User: What chemical problem does this site on an Actinomycetes pyridoxamine 5'-phosphate oxidase pose for a nanobody?

Target: MSVKVDLDRLSGTLADFTFAYLVTVGDDFRAHTVAVSPVLSGGTFDVGPVGNGTRRNTSAHPDVTLVWPPHDPGGHSLIVDGRGRVDGDAVTVTPVGAVLHRPAPT

Starting nanobody: QVKLEESGGGLVQAGGSLRLSCAASGRYGDVMEIGWFRQTPGKERELVAAINGRTGGTHYADSVKGRFTISRDNAKSTVYLQMNSLKPEDTAVYYCAALEYLDGKRYWGPGTQVTVSS

The two are predicted to dock like this:
Amino acid sequence: MSVKVDLDRLSGTLADFTFAYLVTVGDDFRAHTVAVSPVLSGGTFDVGPVGNGTRRNTSAHPDVTLVWPPHDPGGHSLIVDGRGRVDGDAVTVTPVGAVLHRPAPT
Amino acid sequence: QVKLEESGGGLVQAGGSLRLSCAASGRYGDVMEIGWFRQTPGKERELVAAINGRTGGTHYADSVKGRFTISRDNAKSTVYLQMNSLKPEDTAVYYCAALEYLDGKRYWGPGTQVTVSS
Repeated sequence: MSVKVDLDRLSGTLADFTFAYLVTVGDDFRAHTVAVSPVLSGGTFDVGPVGNGTRRNTSAHPDVTLVWPPHDPGGHSLIVDGRGRVDGDAVTVTPVGAVLHRPAPT
Repeated sequence: QVKLEESGGGLVQAGGSLRLSCAASGRYGDVMEIGWFRQTPGKERELVAAINGRTGGTHYADSVKGRFTISRDNAKSTVYLQMNSLKPEDTAVYYCAALEYLDGKRYWGPGTQVTVSS
């Protein structure tokens, strides 16, 4: 279940979260996921240095996703979809949309 | 949980056009990427074109850039591949594919044959 998050409220929402995963997609439609500590500044996430596979995916497929897992069990994940850019060994992500997500009750 | 059904394949002469459709049912809003792969006998499926379900960003294989256009109609949960200036080397089975967002699973349609005669 997902609830939209306005992008101008991301700073406040992020206070409940610690680290994230950057999810990128290769030409084989396989997700490549790495742990990152993104910093939001000026409306853009600085994801920091990432490996070669993540950079190749981001250059070829700039539509990427950041996922902050819930801090507490049963809580929401924060999911930010955006456009990635490779700069040297690092990636930045410009958000396009964001949601809070929790698995549907069983 | 995503079910994909292709249509629009067939026989066409070189230089001609076809439009493939992929109807998605189930949880279309949870799809991270949806697009088209193609496969010739004895080879691996190769990506042709993709569109991100949330950002709308598109990606194309170099071999089809400028000739093929991927698009979507979210109201109908349908993705299209407009194939123009077709060449005999475009002959393949075309598969609609989706990458579901949070489970990371790839889903495939049954495929549709495209045959381009010289």

Advisor: The binder must cover hydrophobic strands while accommodating nearby charges. Target V23, V25 and F29 offer nonpolar surface, whereas D27, D28, D63 and D81 are acidic. Numbering is sequential along each chain, not an antibody scheme. All structures and binding outcomes here are computed, not measured.

User: Each step is compared with the incumbent, the best design so far. Binder mutations R54N and T55S: good or bad idea?

Advisor: Bad idea; predicted binding drops sharply. In CDR2, R54 forms a salt bridge with target D81, and T55 hydrogen-bonds to target D63. The variant has no reliable pose. Losing the charge may matter, but neither mutation is isolated.

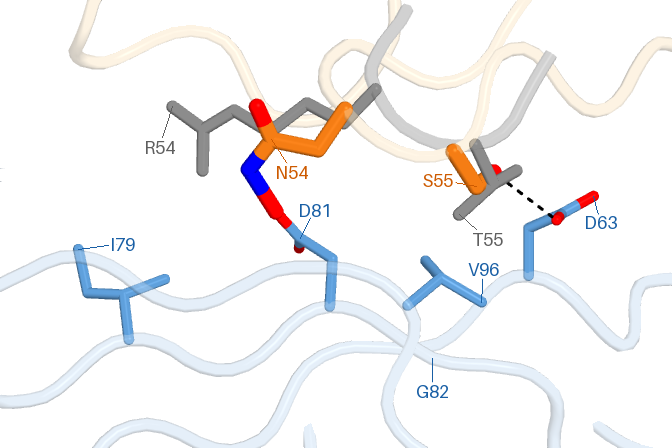
R54N and T55S near target D63 and D81, with old side chains gray, new ones orange and target residues blue. These views use one predicted model apiece and draw its polar contacts as dashes; the text counts only contacts that most of the models share.

User: Would G57Y with L99Y bind any differently?

Advisor: Yes, far more weakly, the prediction says. G57 grazes target D63, and L99 rests against target V25 and F29. Tyrosines may crowd these spots, though no dependable pose shows it.

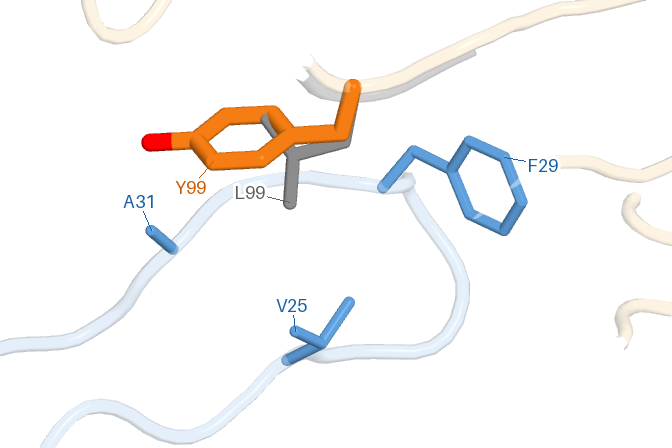
L99Y overlaid on the earlier pose, near target V25, F29 and A31.

User: Would G104L strengthen the grip?

Advisor: No, predicted binding stays roughly level. This CDR3 glycine has no lasting contact; leucine reaches target A31 without evident benefit.

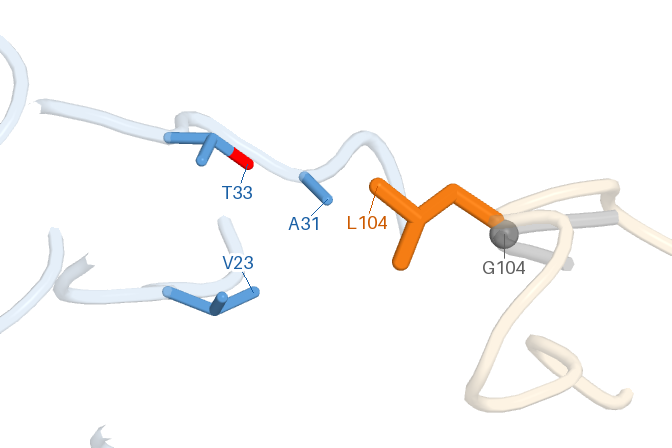
G104L near target V23, A31 and T33.

User: Would binding suffer with I34L?

Advisor: No, it is expected to hold steady. Both isomers only brush target F29 from CDR1, so the chemistry changes little.

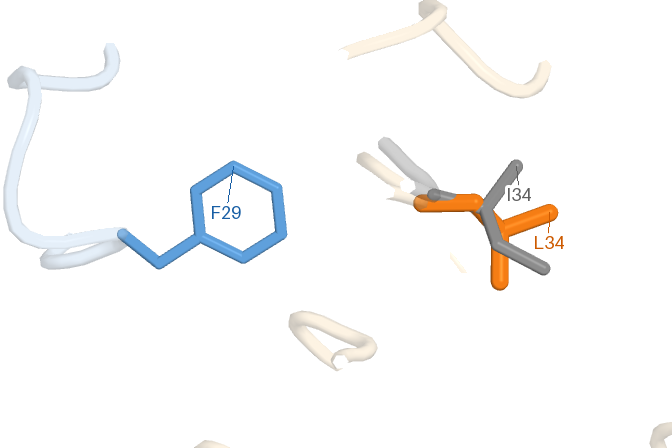
I34L beside target F29.

User: Is T55D with R106Q a good idea?

Advisor: No, computed binding falls steeply, and no pose is trustworthy. T55 lies against target D63 and D81, which could repel aspartate. R106, in CDR3, hydrogen-bonds to the backbone of target D28 and leans on target F29 and R30. Either mutation could be responsible.

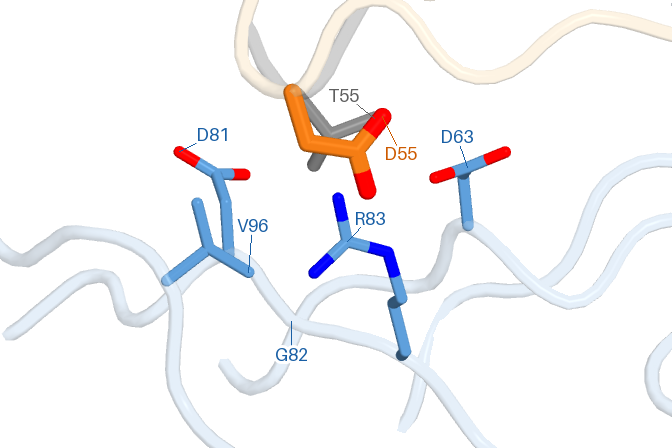
T55D overlaid on the earlier pose, near target D63, D81 and V96.

User: Would G57L with R106L change binding?

Advisor: Yes, it is modelled as far weaker, with no settled pose. Leucine adds bulk near target D63, and at 106 its side chain cannot hydrogen-bond to target D28. Their effects cannot be separated.

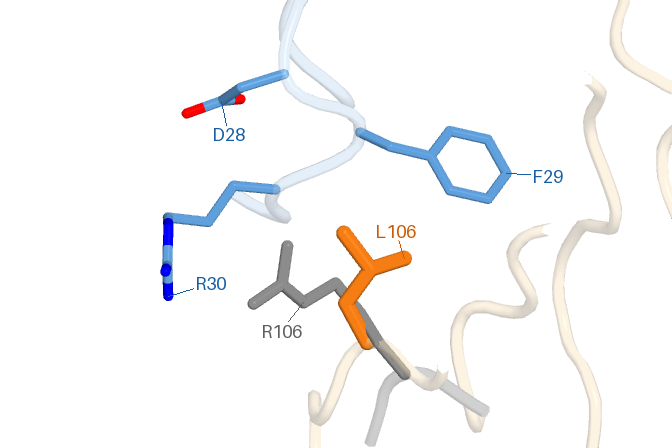
R106L near target D28, F29 and R30.

User: Would E33K with L102F tighten the grip?

Advisor: Yes, predicted binding strengthens, making this the incumbent. K33 keeps glutamate's contacts with target V25 and F29 and adds a hydrogen bond to target H61. Where L102 skims target H101, F102 presses against it and target I79. Both a positive charge near an acidic surface and a broader ring could help.

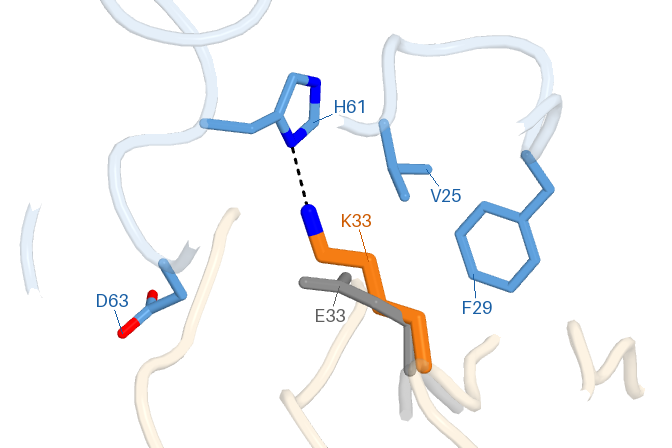
E33K near target V25, F29, H61 and D63.

User: Would F102Y hurt binding?

Advisor: No, computed binding holds steady. Tyrosine gains a hydrogen bond to target H101 but loses contact with target I79, perhaps an even trade. F102 stays.

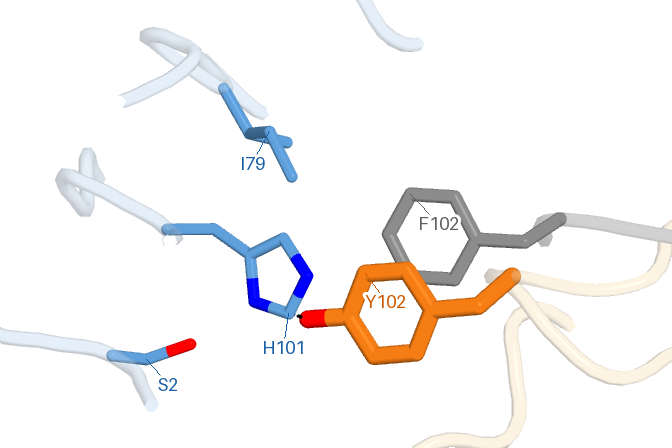
F102Y near target S2, I79 and H101.

User: R106W: good or bad for binding?

Advisor: Bad; predicted binding drops greatly, leaving no credible pose. Arginine sits near the like charge of target R30, yet its reach to the target D28 backbone may be something a rigid ring cannot reproduce.

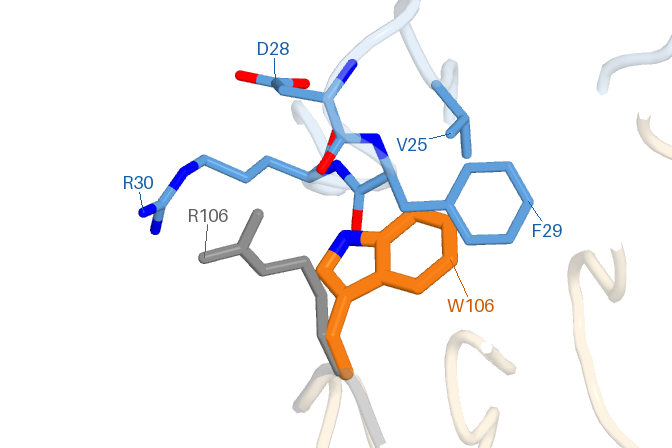
R106W overlaid on the earlier pose, near target D28, F29 and R30.

User: Would A97E with A98L bind differently from the incumbent?

Advisor: Yes, much more weakly in the prediction, with no reliable placement. A97 nestles against target F29, which A98 only grazes. Charge or bulk beside that ring probably fits poorly.

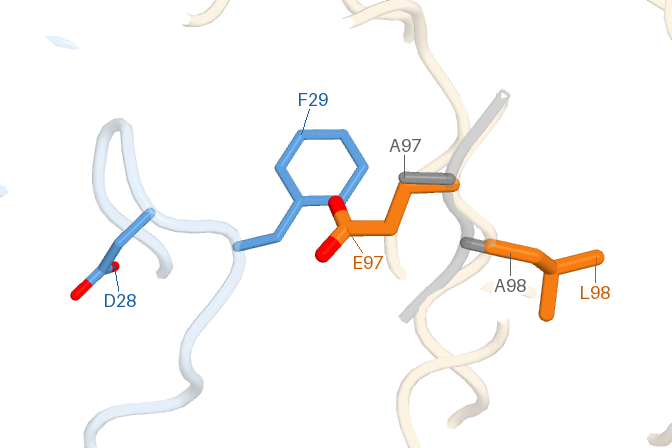
A97E and A98L overlaid on the earlier pose, near target D28 and F29.

User: Would N52M strengthen binding?

Advisor: Yes, predicted binding improves greatly, and this becomes the incumbent. Both side chains lie against target D63. Binder R54 trades its salt bridge with target D81 for a hydrogen bond to target S2, and K33 loses its bond to target H61. These contacts do not explain the gain; methionine may simply be easier to bury than an amide.

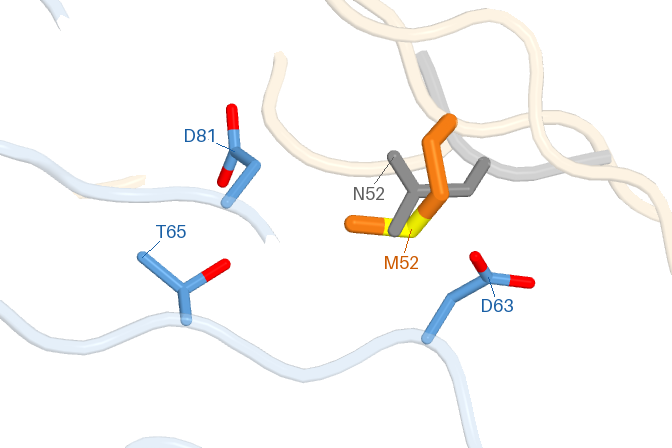
N52M near target D63, T65 and D81.

User: Would binding suffer with the binder's G29A?

Advisor: Yes, modelled binding weakens. Neither residue holds a target contact, but the pose shifts: binder M32 leaves target V23 and V25, and K33 leaves target F29. CDR1 may need glycine's backbone freedom.

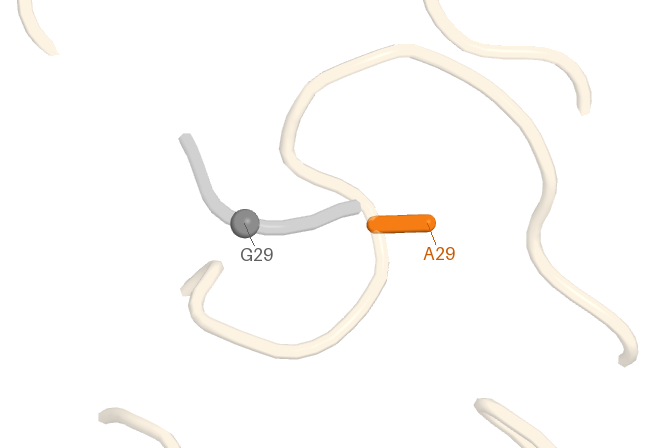
G29A with the old binder overlaid on the new pose, and no target residue close enough to draw.

User: Is M52R a good idea?

Advisor: No, predicted affinity falls sharply. Arginine keeps the contact with target D63, bonds to its backbone and to target T65, touches target V64 and pairs with target D81. Those additions do not explain the loss, though burying a charge may cost more than they repay.

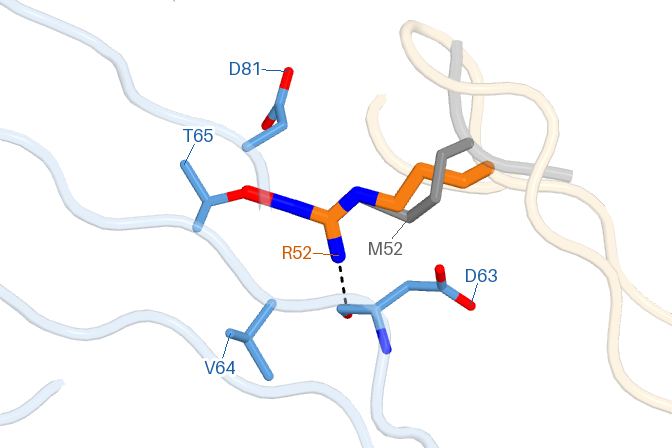
M52R near target D63, V64, T65 and D81.

User: Would I34M make any difference?

Advisor: Yes, computed binding is weaker. Methionine, like isoleucine, hardly meets target F29, while binder H59 gains a hydrogen bond to the target A60 backbone. The contacts leave the decline unexplained.

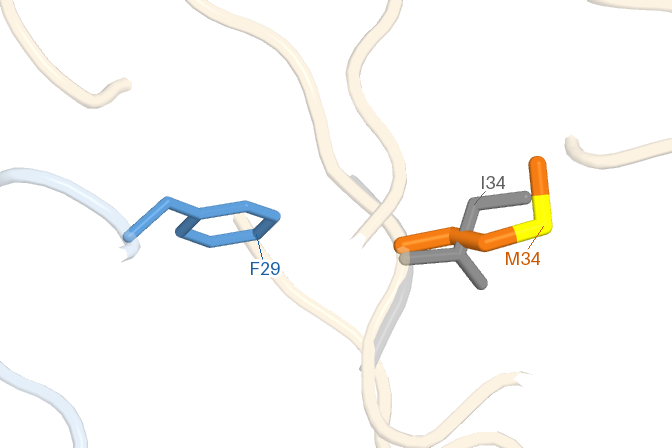
I34M beside target F29.

User: Would I34R improve the grip?

Advisor: No, it weakens the predicted grip. Contact with target F29 remains marginal, but the pose moves, taking binder M32 off target V23 and V25, and L47 off target D27. Position 34 may support the loop best with a branched hydrophobic residue.

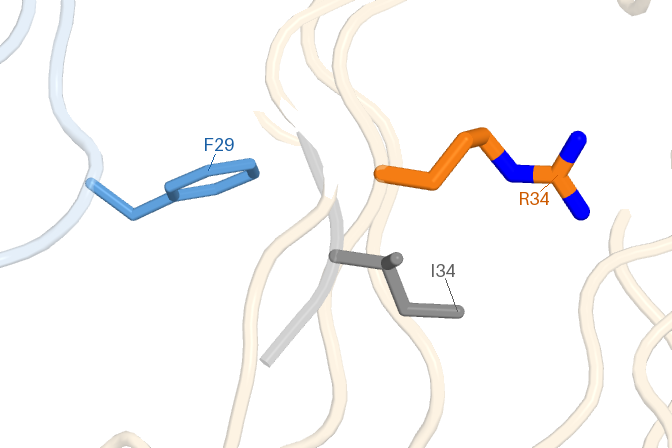
I34R beside target F29.

User: Would K33Y with Y101E hurt binding?

Advisor: Yes, modelled binding suffers badly. Y33 gains a hydrogen bond to the target F29 backbone but loses target V25. Y101 hydrogen-bonds to target D81; E101 instead bonds to target T65 and brings negative charge near that aspartate. The pose shifts. Repulsion is plausible, but neither mutation is isolated.

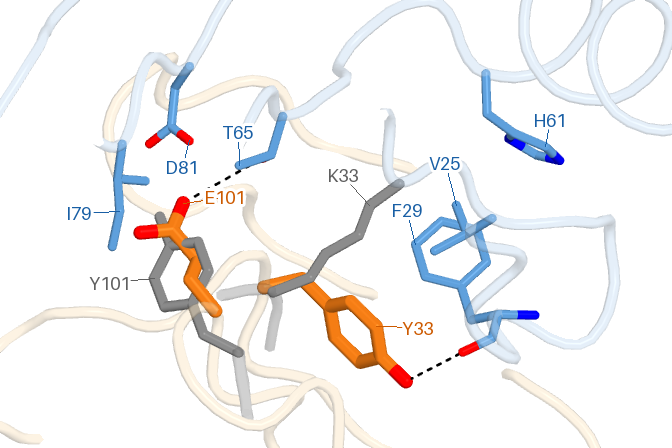
K33Y and Y101E near target V25, F29, T65 and D81.

User: M52F: good idea or bad?

Advisor: Bad; expected binding drops steeply. Both residues contact target D63, so contacts give no explanation. Since asparagine and arginine also trail methionine, this spot may prefer something both nonpolar and flexible.

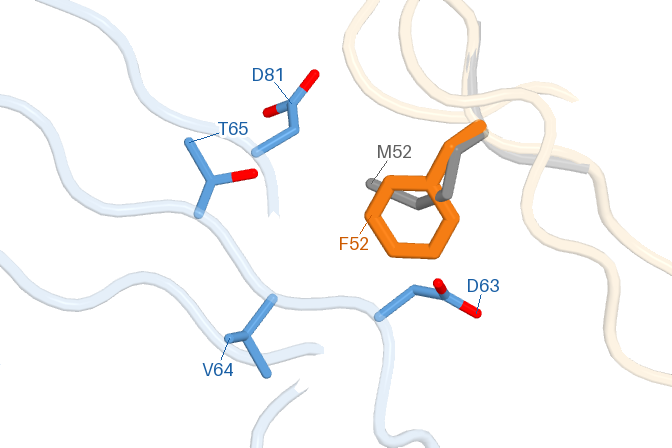
M52F near target D63, V64, T65 and D81.

User: Would Y101L bind differently from the incumbent?

Advisor: Yes, it is predicted to bind more strongly and is carried forward. Leucine gives up the hydrogen bond to target D81, keeps target T65 and I79, and adds target V23 and V67. Binder R54 regains its salt bridge with target D81, while L99 leaves target F29. A compact aliphatic group seems to suit this largely nonpolar patch.

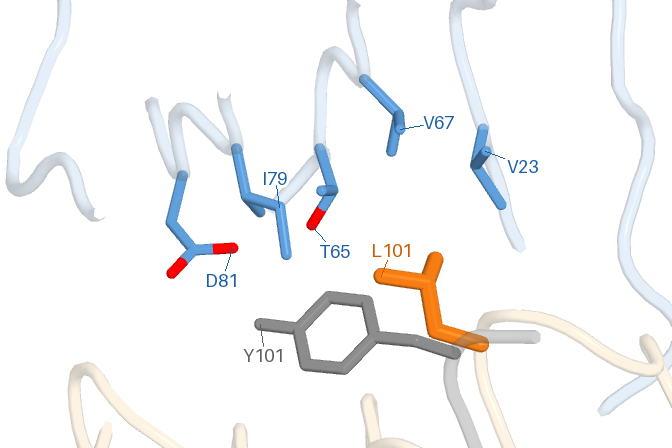
Y101L near target V23, T65, V67, I79 and D81.

User: Would binding suffer with I34M and K105E?

Advisor: Yes, heavily, according to the prediction. Position 34 still just brushes target F29, and neither residue at 105 makes a lasting contact. I34M alone costs less in an earlier incumbent, so added negative charge may contribute, but contacts do not settle it.

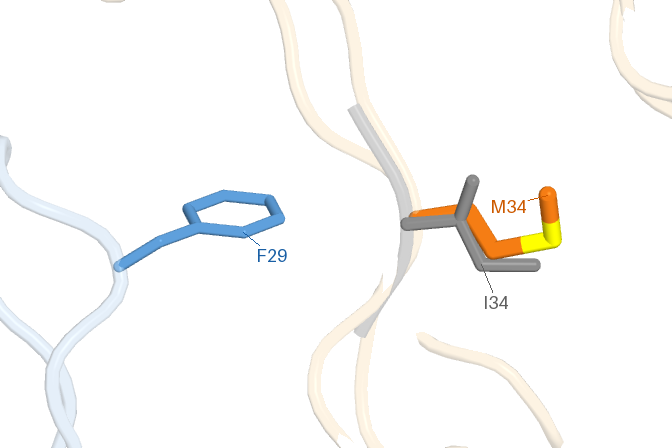
I34M beside target F29.

User: Which design comes out best overall?

Advisor: The one carrying E33K, N52M, Y101L and L102F. It is predicted to bind far better than the start, with a confidently modelled interface.

Final nanobody: QVKLEESGGGLVQAGGSLRLSCAASGRYGDVMKIGWFRQTPGKERELVAAIMGRTGGTHYADSVKGRFTISRDNAKSTVYLQMNSLKPEDTAVYYCAALELFDGKRYWGPGTQVTVSS

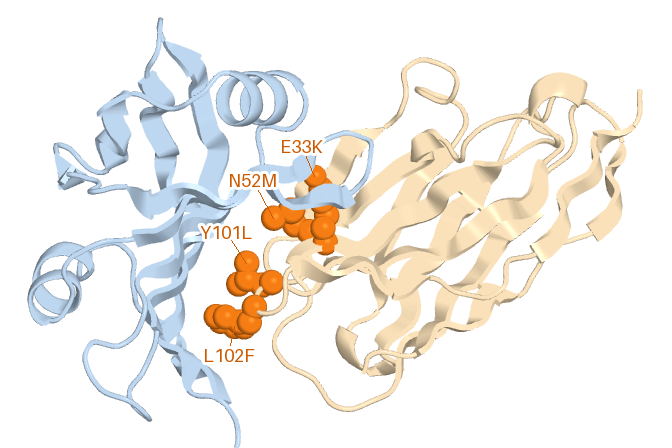
The final complex, with the target pale blue, the binder pale orange and side chains that differ from the start as orange spheres.

User: What does this target want from a binder?

Advisor: The predictions favor surrounding target F29 with binder K33, F37, L47, A50, A97 and R106, with that arginine also bonding to the target D28 backbone. They favor hydrophobic cover for the strands: M32 and L99 over target V25, leucine at 101 among target V23, V67 and I79, and an aromatic at 102 against target H101, although the gain from F102 is inseparable from that of K33. Near target D63 and D81, they favor flexible, nonpolar methionine at 52, alongside R54 and T55.

They disfavor arginine or phenylalanine at binder 52, tryptophan at 106, and the combinations that add acidic residues or crowd target F29. Binder G29 and isoleucine or leucine at 34 look worth keeping despite scant contact, and extra hydrogen bonds or salt bridges alone do not ensure stronger predicted binding.